Student: The target is a bacterial protein, the HicB-like antitoxin of toxin-antitoxin system domain-containing protein.

Target sequence: MQVTAVLTPDEDGGYVAYNPETGTATQGDSLEEALANLREAVELYLEEFPLKPTGAPIVTMLDVKEHA

Starting nanobody, numbered sequentially along the chain: QVQLVESGGGLVQAGGSLRLACIASGRTYVLSIVAWFRQAPGKEREFVAAINWIRNTTYYGESVKGRFTISRDNAKNTVYLQMNRLKPEDTAVYFCAASVAIDVPSDDEDEYIFWGQGTQVTVSS

Predicted complex (target, then binder):
Amino acid sequence: MQVTAVLTPDEDGGYVAYNPETGTATQGDSLEEALANLREAVELYLEEFPLKPTGAPIVTMLDVKEHA
Amino acid sequence: QVQLVESGGGLVQAGGSLRLACIASGRTYVLSIVAWFRQAPGKEREFVAAINWIRNTTYYGESVKGRFTISRDNAKNTVYLQMNRLKPEDTAVYFCAASVAIDVPSDDEDEYIFWGQGTQVTVSS
Repeated sequence: MQVTAVLTPDEDGGYVAYNPETGTATQGDSLEEALANLREAVELYLEEFPLKPTGAPIVTMLDVKEHA
Repeated sequence: QVQLVESGGGLVQAGGSLRLACIASGRTYVLSIVAWFRQAPGKEREFVAAINWIRNTTYYGESVKGRFTISRDNAKNTVYLQMNRLKPEDTAVYFCAASVAIDVPSDDEDEYIFWGQGTQVTVSS
């Protein structure tokens, strides 16, 4: 099955990879490592909590105001 | 697989301190949160504290807030629970637990995948 991976640069270098379907997140020193770690985390999660996705998530951009 | 082993439990007088350790081994790079739970005889298991490795946040149960501190040793995959000003009501078996999910309540034991066997803490009056 396919799932969503969202990657964000980490403040200490590397990347955090996040999966919204399961709420899992991992860190890696590269995009490839972060994704590989996320795949393992998602697979472990699904072994314990078999989820039934209702469909693929939609990812989009929003304009927001900065506060102050 | 991930294995969790607790240590540091024992007998201590009220007002004393103990430091528990939870040592994680195996595929620890998948873990995003580690927590401590405790269970006193005849009571349900209750949340003590959690540390989120991804968000660098800590959470505490109301009965221990201000007395207990959870922390992590970055080099050793070890999570510590520093317990100060211990009371007889802190007497329980303390369990280390870990999970891969960060978007769930940290105090919900059903969200934790890996569990240690527990370490006994006894606080005498």

Tutor: Structures and outcomes alike are computed, so each verdict rests on a predicted interface rather than an experiment.

Student: What does I102V, in the binder's CDR3, do?

Tutor: It ranks about level with the starting design, which stays in place. Valine is one carbon smaller than isoleucine and similarly branched. Neither version is placed reliably on the target, so there are no contacts to compare.

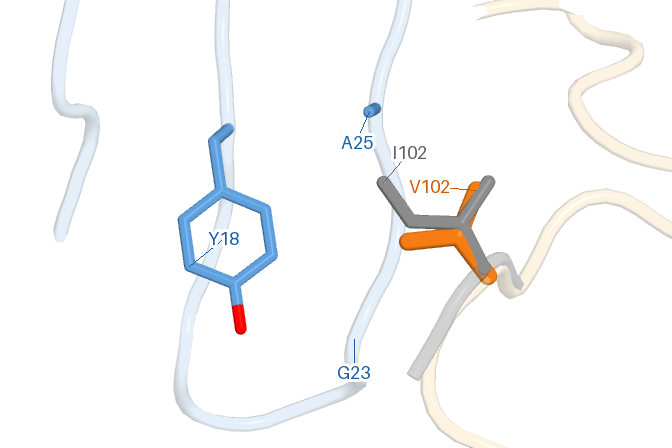
I102V, with the old side chain in gray, the new one in orange, and target Tyr18, Gly23 and Ala25 in blue. Only one of the repeated predictions is pictured each time, with dashes for its possible hydrogen bonds; the text follows the consensus of the predictions, so the two can differ.

Student: How about Y29L in CDR1, with V100M, D103E and I113R in CDR3?

Tutor: Predicted affinity decreases, and the substitutions are dropped. They remove an aromatic ring, lengthen two side chains and replace a hydrophobic residue with a charged one. Without a dependable pose, the cause remains open.

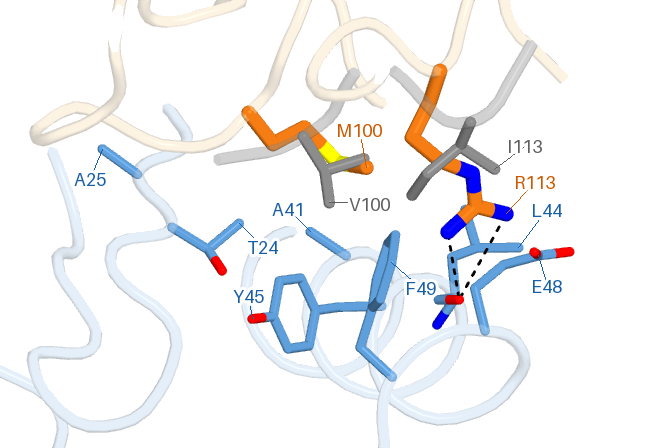
V100M and I113R near target Thr24, Ala41, Leu44, Tyr45, Glu48 and Phe49.

Student: And Y29I, I54T and D103G?

Tutor: This design ranks lower than the start and is set aside. Binder position 29 loses its ring, position 54 in CDR2 becomes more polar, and glycine may loosen CDR3. The complex is too uncertain to show which matters.

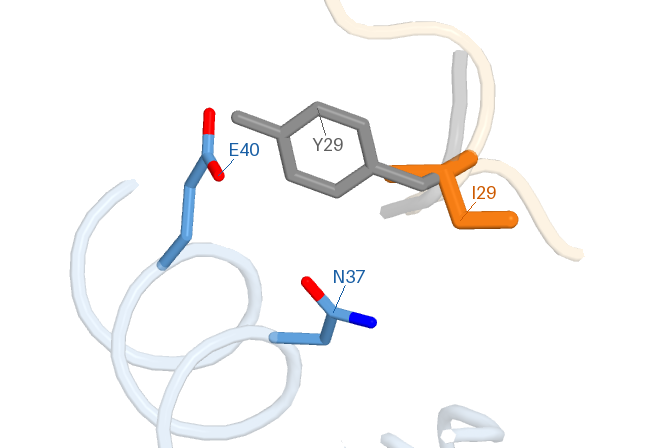
Y29I beside target Asn37 and Glu40.

Student: What happens with W53L alone, in CDR2?

Tutor: Computed binding goes up, making this the best design so far. The nanobody now adopts a credible pose, although its Leu53 has no consistent contact with the target. Perhaps the bulky tryptophan hinders the approach or the loop's shape, and the smaller leucine lets its neighbors settle.

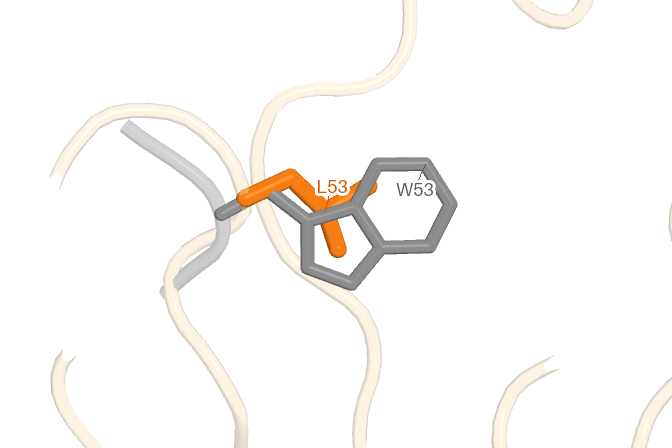
W53L, with no target residue near enough to be drawn.

Student: Keeping Leu53, what does V30N do in CDR1?

Tutor: Predicted affinity decreases sharply, so valine stays. Binder Val30 rests against Glu40, Ala41 and Leu44 on the target's helix, and with asparagine the pose becomes unreliable. This largely nonpolar patch probably cannot repay a polar amide for the water it must shed.

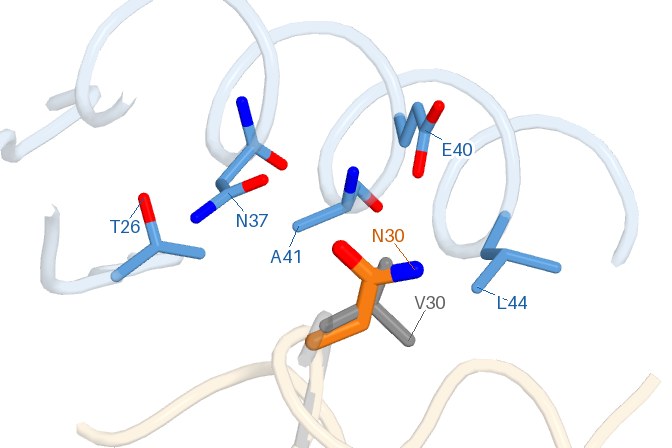
V30N among target Thr26, Asn37, Glu40, Ala41 and Leu44.

Student: What about S99Q, A101P and I113L, all in CDR3?

Tutor: The combination is computed to be unfavorable and is discarded. Beforehand, binder Ala101 lies against target Tyr45, binder Ile113 meets target Glu48 and Phe49, and binder Ser99 has no stable partner. Afterward, no trustworthy pose remains. Proline could distort the loop, or leucine's different branching could spoil the fit.

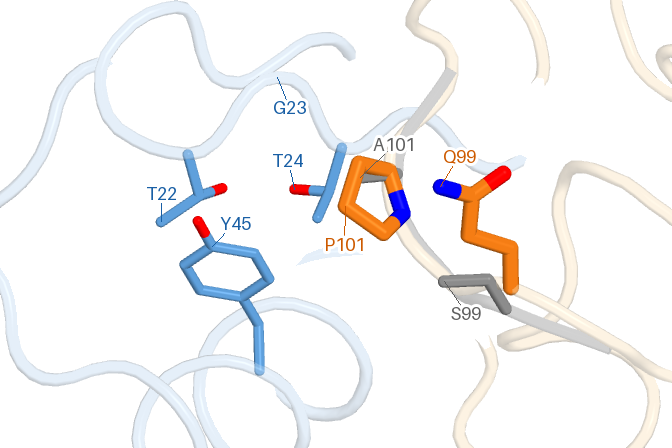
A101P and S99Q with target Thr22, Gly23, Thr24 and Tyr45.

Student: How do Y29H, V100P and S106I fare?

Tutor: Predicted affinity is essentially unchanged, so the W53L design remains the base. Binder His29, like the tyrosine, touches target Asn37 and hydrogen-bonds to Glu40. Binder Pro100 keeps valine's contacts with target Thr24, Ala41 and Tyr45. Both it and binder Ser32 gain hydrogen bonds to the backbone of target Ala25, while position 106 stays unengaged. The added bonds bring no evident net benefit.

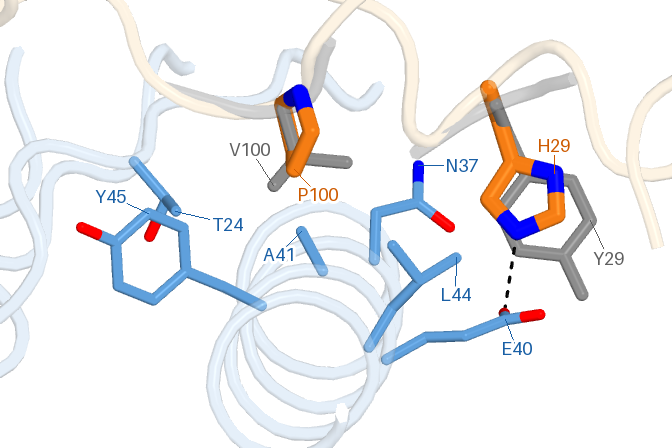
V100P and Y29H with target Thr24, Asn37, Glu40, Ala41 and Tyr45.

Student: What follows from I54E, V100L and D103V?

Tutor: Computed binding goes down steeply, and none is kept. Binder Ile54 had covered Val16, Ala25 and Thr26 on the target's strands, Val100 had sat between target strand and helix, and Asp103 had hydrogen-bonded to target Tyr18. The new design cannot be placed with confidence. A charge on a nonpolar patch, crowding by leucine and a lost hydrogen bond are all plausible causes.

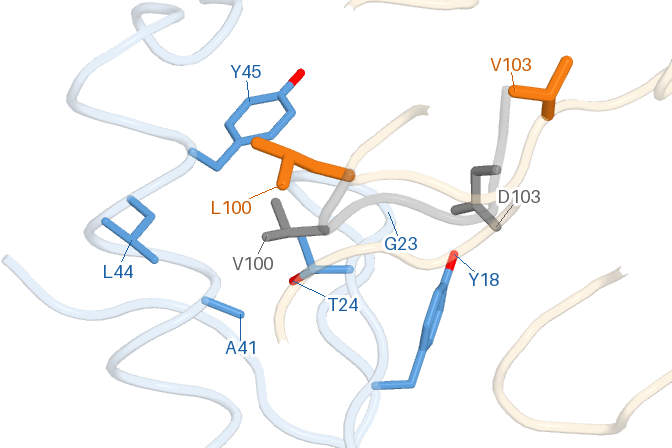
V100L and D103V near target Tyr18, Gly23, Thr24, Ala41 and Tyr45.

Student: And R27K and S32A in CDR1, with R55D in CDR2?

Tutor: This ranks higher and becomes the best design so far. Binder Arg27 leaned on target Leu44, whereas Lys27 forms a salt bridge with target Glu40. Binder position 32 still only grazes target Ala25, and position 55 has no regular contact either way. The charge pairing may help, but its effect is not separated from the other substitutions.

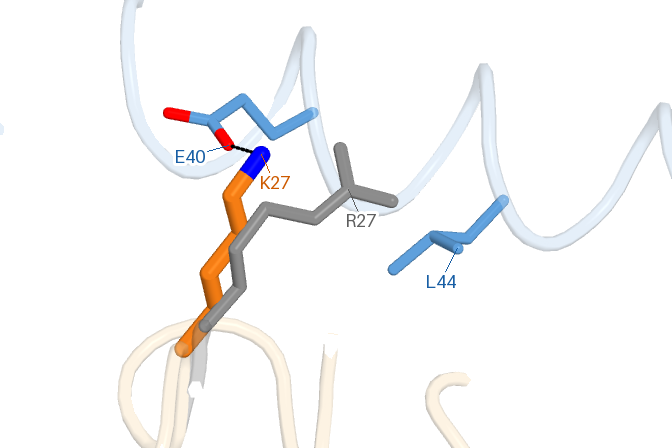
R27K beside target Glu40 and Leu44.

Student: From there, what do Y29W, A101S and I102L do?

Tutor: Computed binding holds about steady, and they are not adopted. Binder Trp29 preserves the hydrogen bond to target Glu40, and Ser101 adds one to the backbone of target Thr22. Binder Leu102 keeps its backbone bond to target Gly23 but leaves Ala25. The binder also loses Lys27's salt bridge and Asp103's packing against target Tyr18, so gains and losses may cancel.

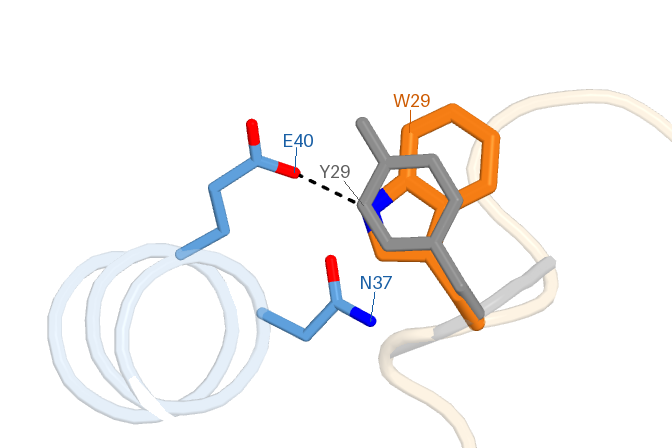
Y29W next to target Asn37 and Glu40.

Student: What about I54L, I102T and D110Q?

Tutor: That design is inferior by the score and is left behind. Of target Val16, Ala25 and Thr26, binder Leu54 reaches only Ala25. Binder Thr102 retains the backbone bond to target Gly23 but loses its packing on Ala25, while position 110 still just brushes target Phe49. Thinner coverage of the strands probably outweighs a new contact between binder Ala101 and target Gly23.

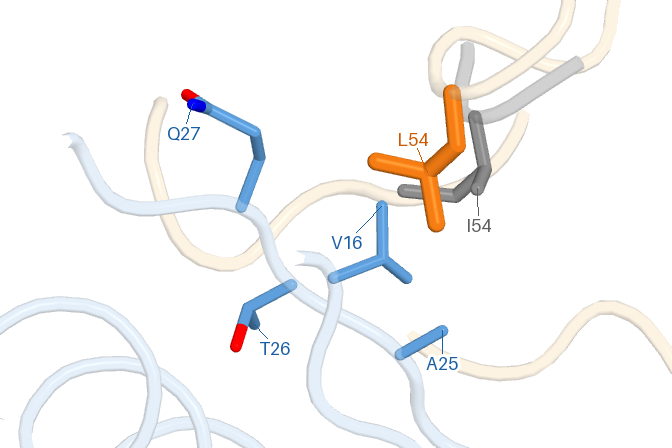
I54L with target Val16, Ala25, Thr26 and Gln27.

Student: How does the set Y29W, A101L, D103L and D110E do?

Tutor: It ranks far lower and is rejected, with no convincing pose left. Binder Trp29 appeared earlier in a neutral combination, which casts suspicion elsewhere. Leu101 may be too large where alanine met target Tyr45, and the side chain of Leu103 cannot hydrogen-bond to target Tyr18 as aspartate can.

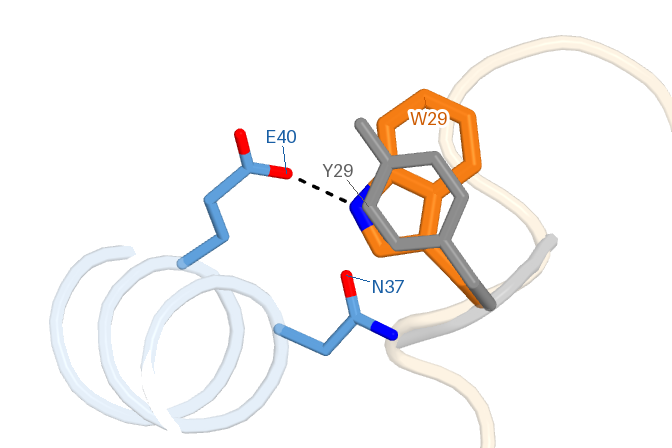
Y29W shown with target Asn37 and Glu40.

Student: And V104I by itself, in CDR3?

Tutor: It is computed to be roughly neutral, so valine stays. Neither side chain makes a lasting contact with the target, which may explain why an extra carbon matters little.

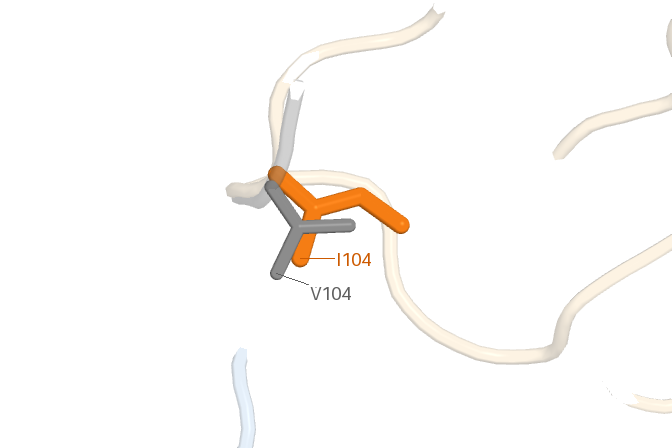
V104I, with no target residue within drawing distance.

Student: What happens with Y29H, V100P and F114L?

Tutor: Predicted affinity increases, giving a new best design so far. Binder His29 maintains the contacts with target Asn37 and Glu40. Binder Pro100 adds target Leu44 to valine's contacts and forms a backbone hydrogen bond with target Ala25. Binder Leu114 only skims Leu44, where phenylalanine had packed, and Lys27's salt bridge disappears.

The smaller residue at 114 may let proline settle against the helix. However, the earlier neutral design with His29 and Pro100 also differed at binder positions 27, 32, 55 and 106, so F114L cannot take sole credit.

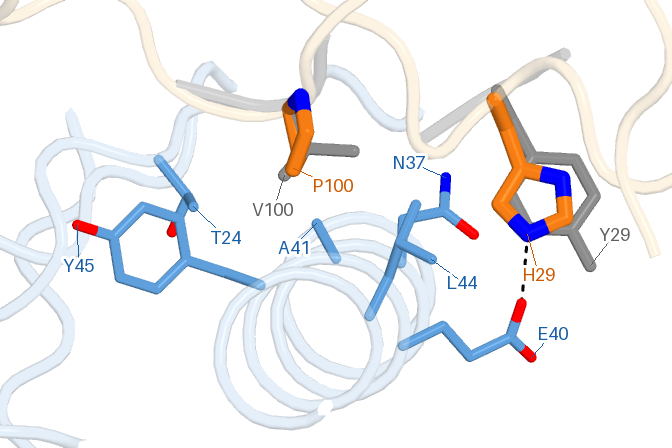
V100P and Y29H among target Thr24, Asn37, Glu40, Ala41, Leu44 and Tyr45.

Student: Building on that, what about N56G, S99T, I102V and P105D?

Tutor: The design is superior by the score, and all four carry forward. Binder Val102 keeps isoleucine's contacts with target Gly23 and Ala25 and now also touches Tyr18, while binder Asp103 gains a backbone hydrogen bond with Gly23. Binder positions 56, 99 and 105 have no persistent contacts before or after. Since I102V alone was neutral in the starting design, the gain may depend on the surrounding loops adjusting.

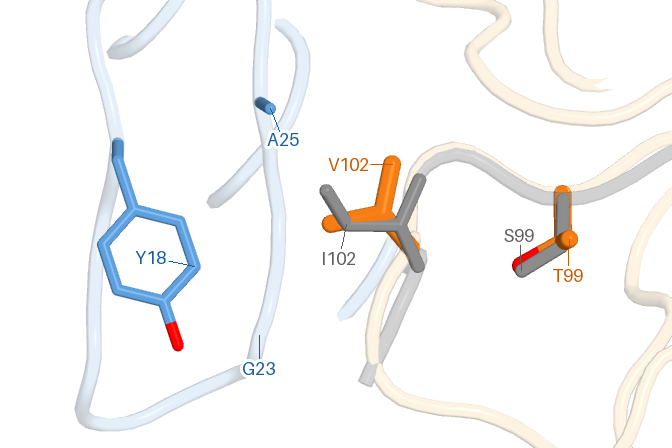
I102V and S99T near target Tyr18, Gly23 and Ala25.

Student: What do H29Y, P100S, V102Y and D103Q do?

Tutor: They are computed to be strongly unfavorable, and the best design so far stands. Binder His29 had touched target Asn37, while positions 100, 102 and 103 had made backbone bonds to target Ala25 or Gly23. Now the placement is uncertain. Tyr29 was compatible with earlier poses, so the CDR3 substitutions are likelier causes: serine offers less packing surface, tyrosine adds bulk, and glutamine may disturb the bond to target Tyr18.

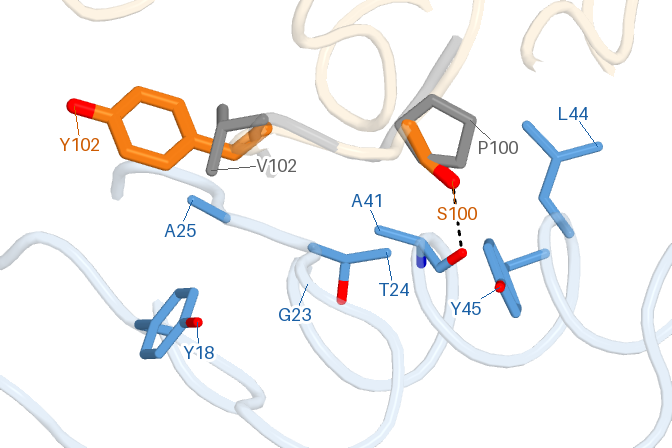
P100S and V102Y with target Tyr18, Gly23, Thr24, Ala25, Leu44 and Tyr45.

Student: And P100Y on its own?

Tutor: Computed binding goes down, so proline is retained. Binder Tyr100 still meets target Leu44 and Tyr45 but loses Thr24, Ala41 and the backbone bond to Ala25. Binder Ala101 shifts from target Tyr45 to Gly23, and binder Ile54 loses its backbone hydrogen bond to target Gln27. The ring seems too large for the space between strand and helix, displacing its neighbors.

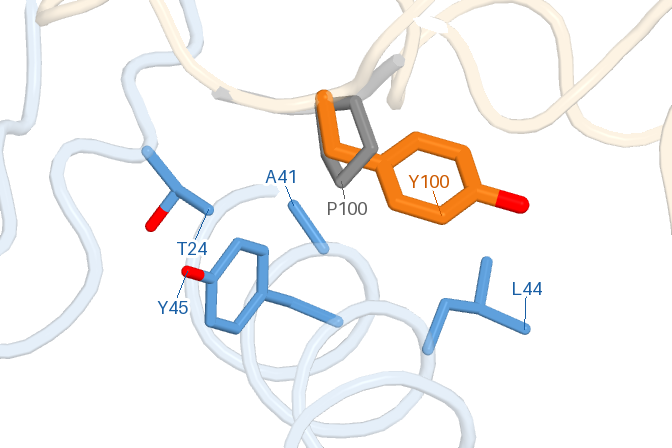
P100Y beside target Thr24, Ala41, Leu44 and Tyr45.

Student: Which design is best overall?

Tutor: The one combining R27K, Y29H, S32A, W53L, R55D, N56G, S99T, V100P, I102V, P105D and F114L. It ranks far higher than the start, and its interface is predicted with moderate confidence.

Its sequence is: QVQLVESGGGLVQAGGSLRLACIASGKTHVLAIVAWFRQAPGKEREFVAAINLIDGTTYYGESVKGRFTISRDNAKNTVYLQMNRLKPEDTAVYFCAATPAVDVDSDDEDEYILWGQGTQVTVSS

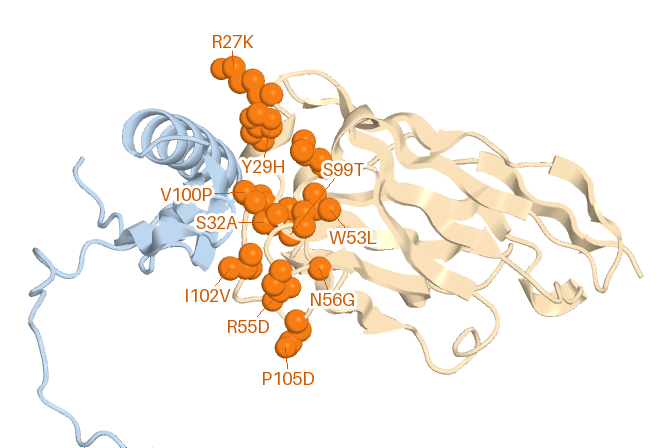
The whole final complex, with the target pale blue, the binder pale orange, and side chains that differ from the start as orange spheres.

Student: What does this target want from a binder?

Tutor: The predictions favor compact nonpolar side chains against its helix and strands. On the helix, binder Val30 covers target Glu40, Ala41 and Leu44, while binder Ala101 and Ile113 meet target Tyr45. Binder Ile54 lies across the strands, and Pro100 fits between strand and helix. Binder Pro100, Val102 and Asp103 hold CDR3 to target Ala25 and Gly23 through backbone hydrogen bonds, with Asp103 also bonding to target Tyr18. Near the polar target residues Asn37 and Glu40, a ring capable of hydrogen bonding suits binder position 29, with Lys27 alongside. Leucine is favored over tryptophan at 53, apparently indirectly.

The clearest things to avoid are a polar residue like asparagine at binder position 30 and a large ring at 100. The predictions also favor keeping Ile54, Asp103, Ile113 and alanine or serine at 101, though that evidence comes only from combined substitutions.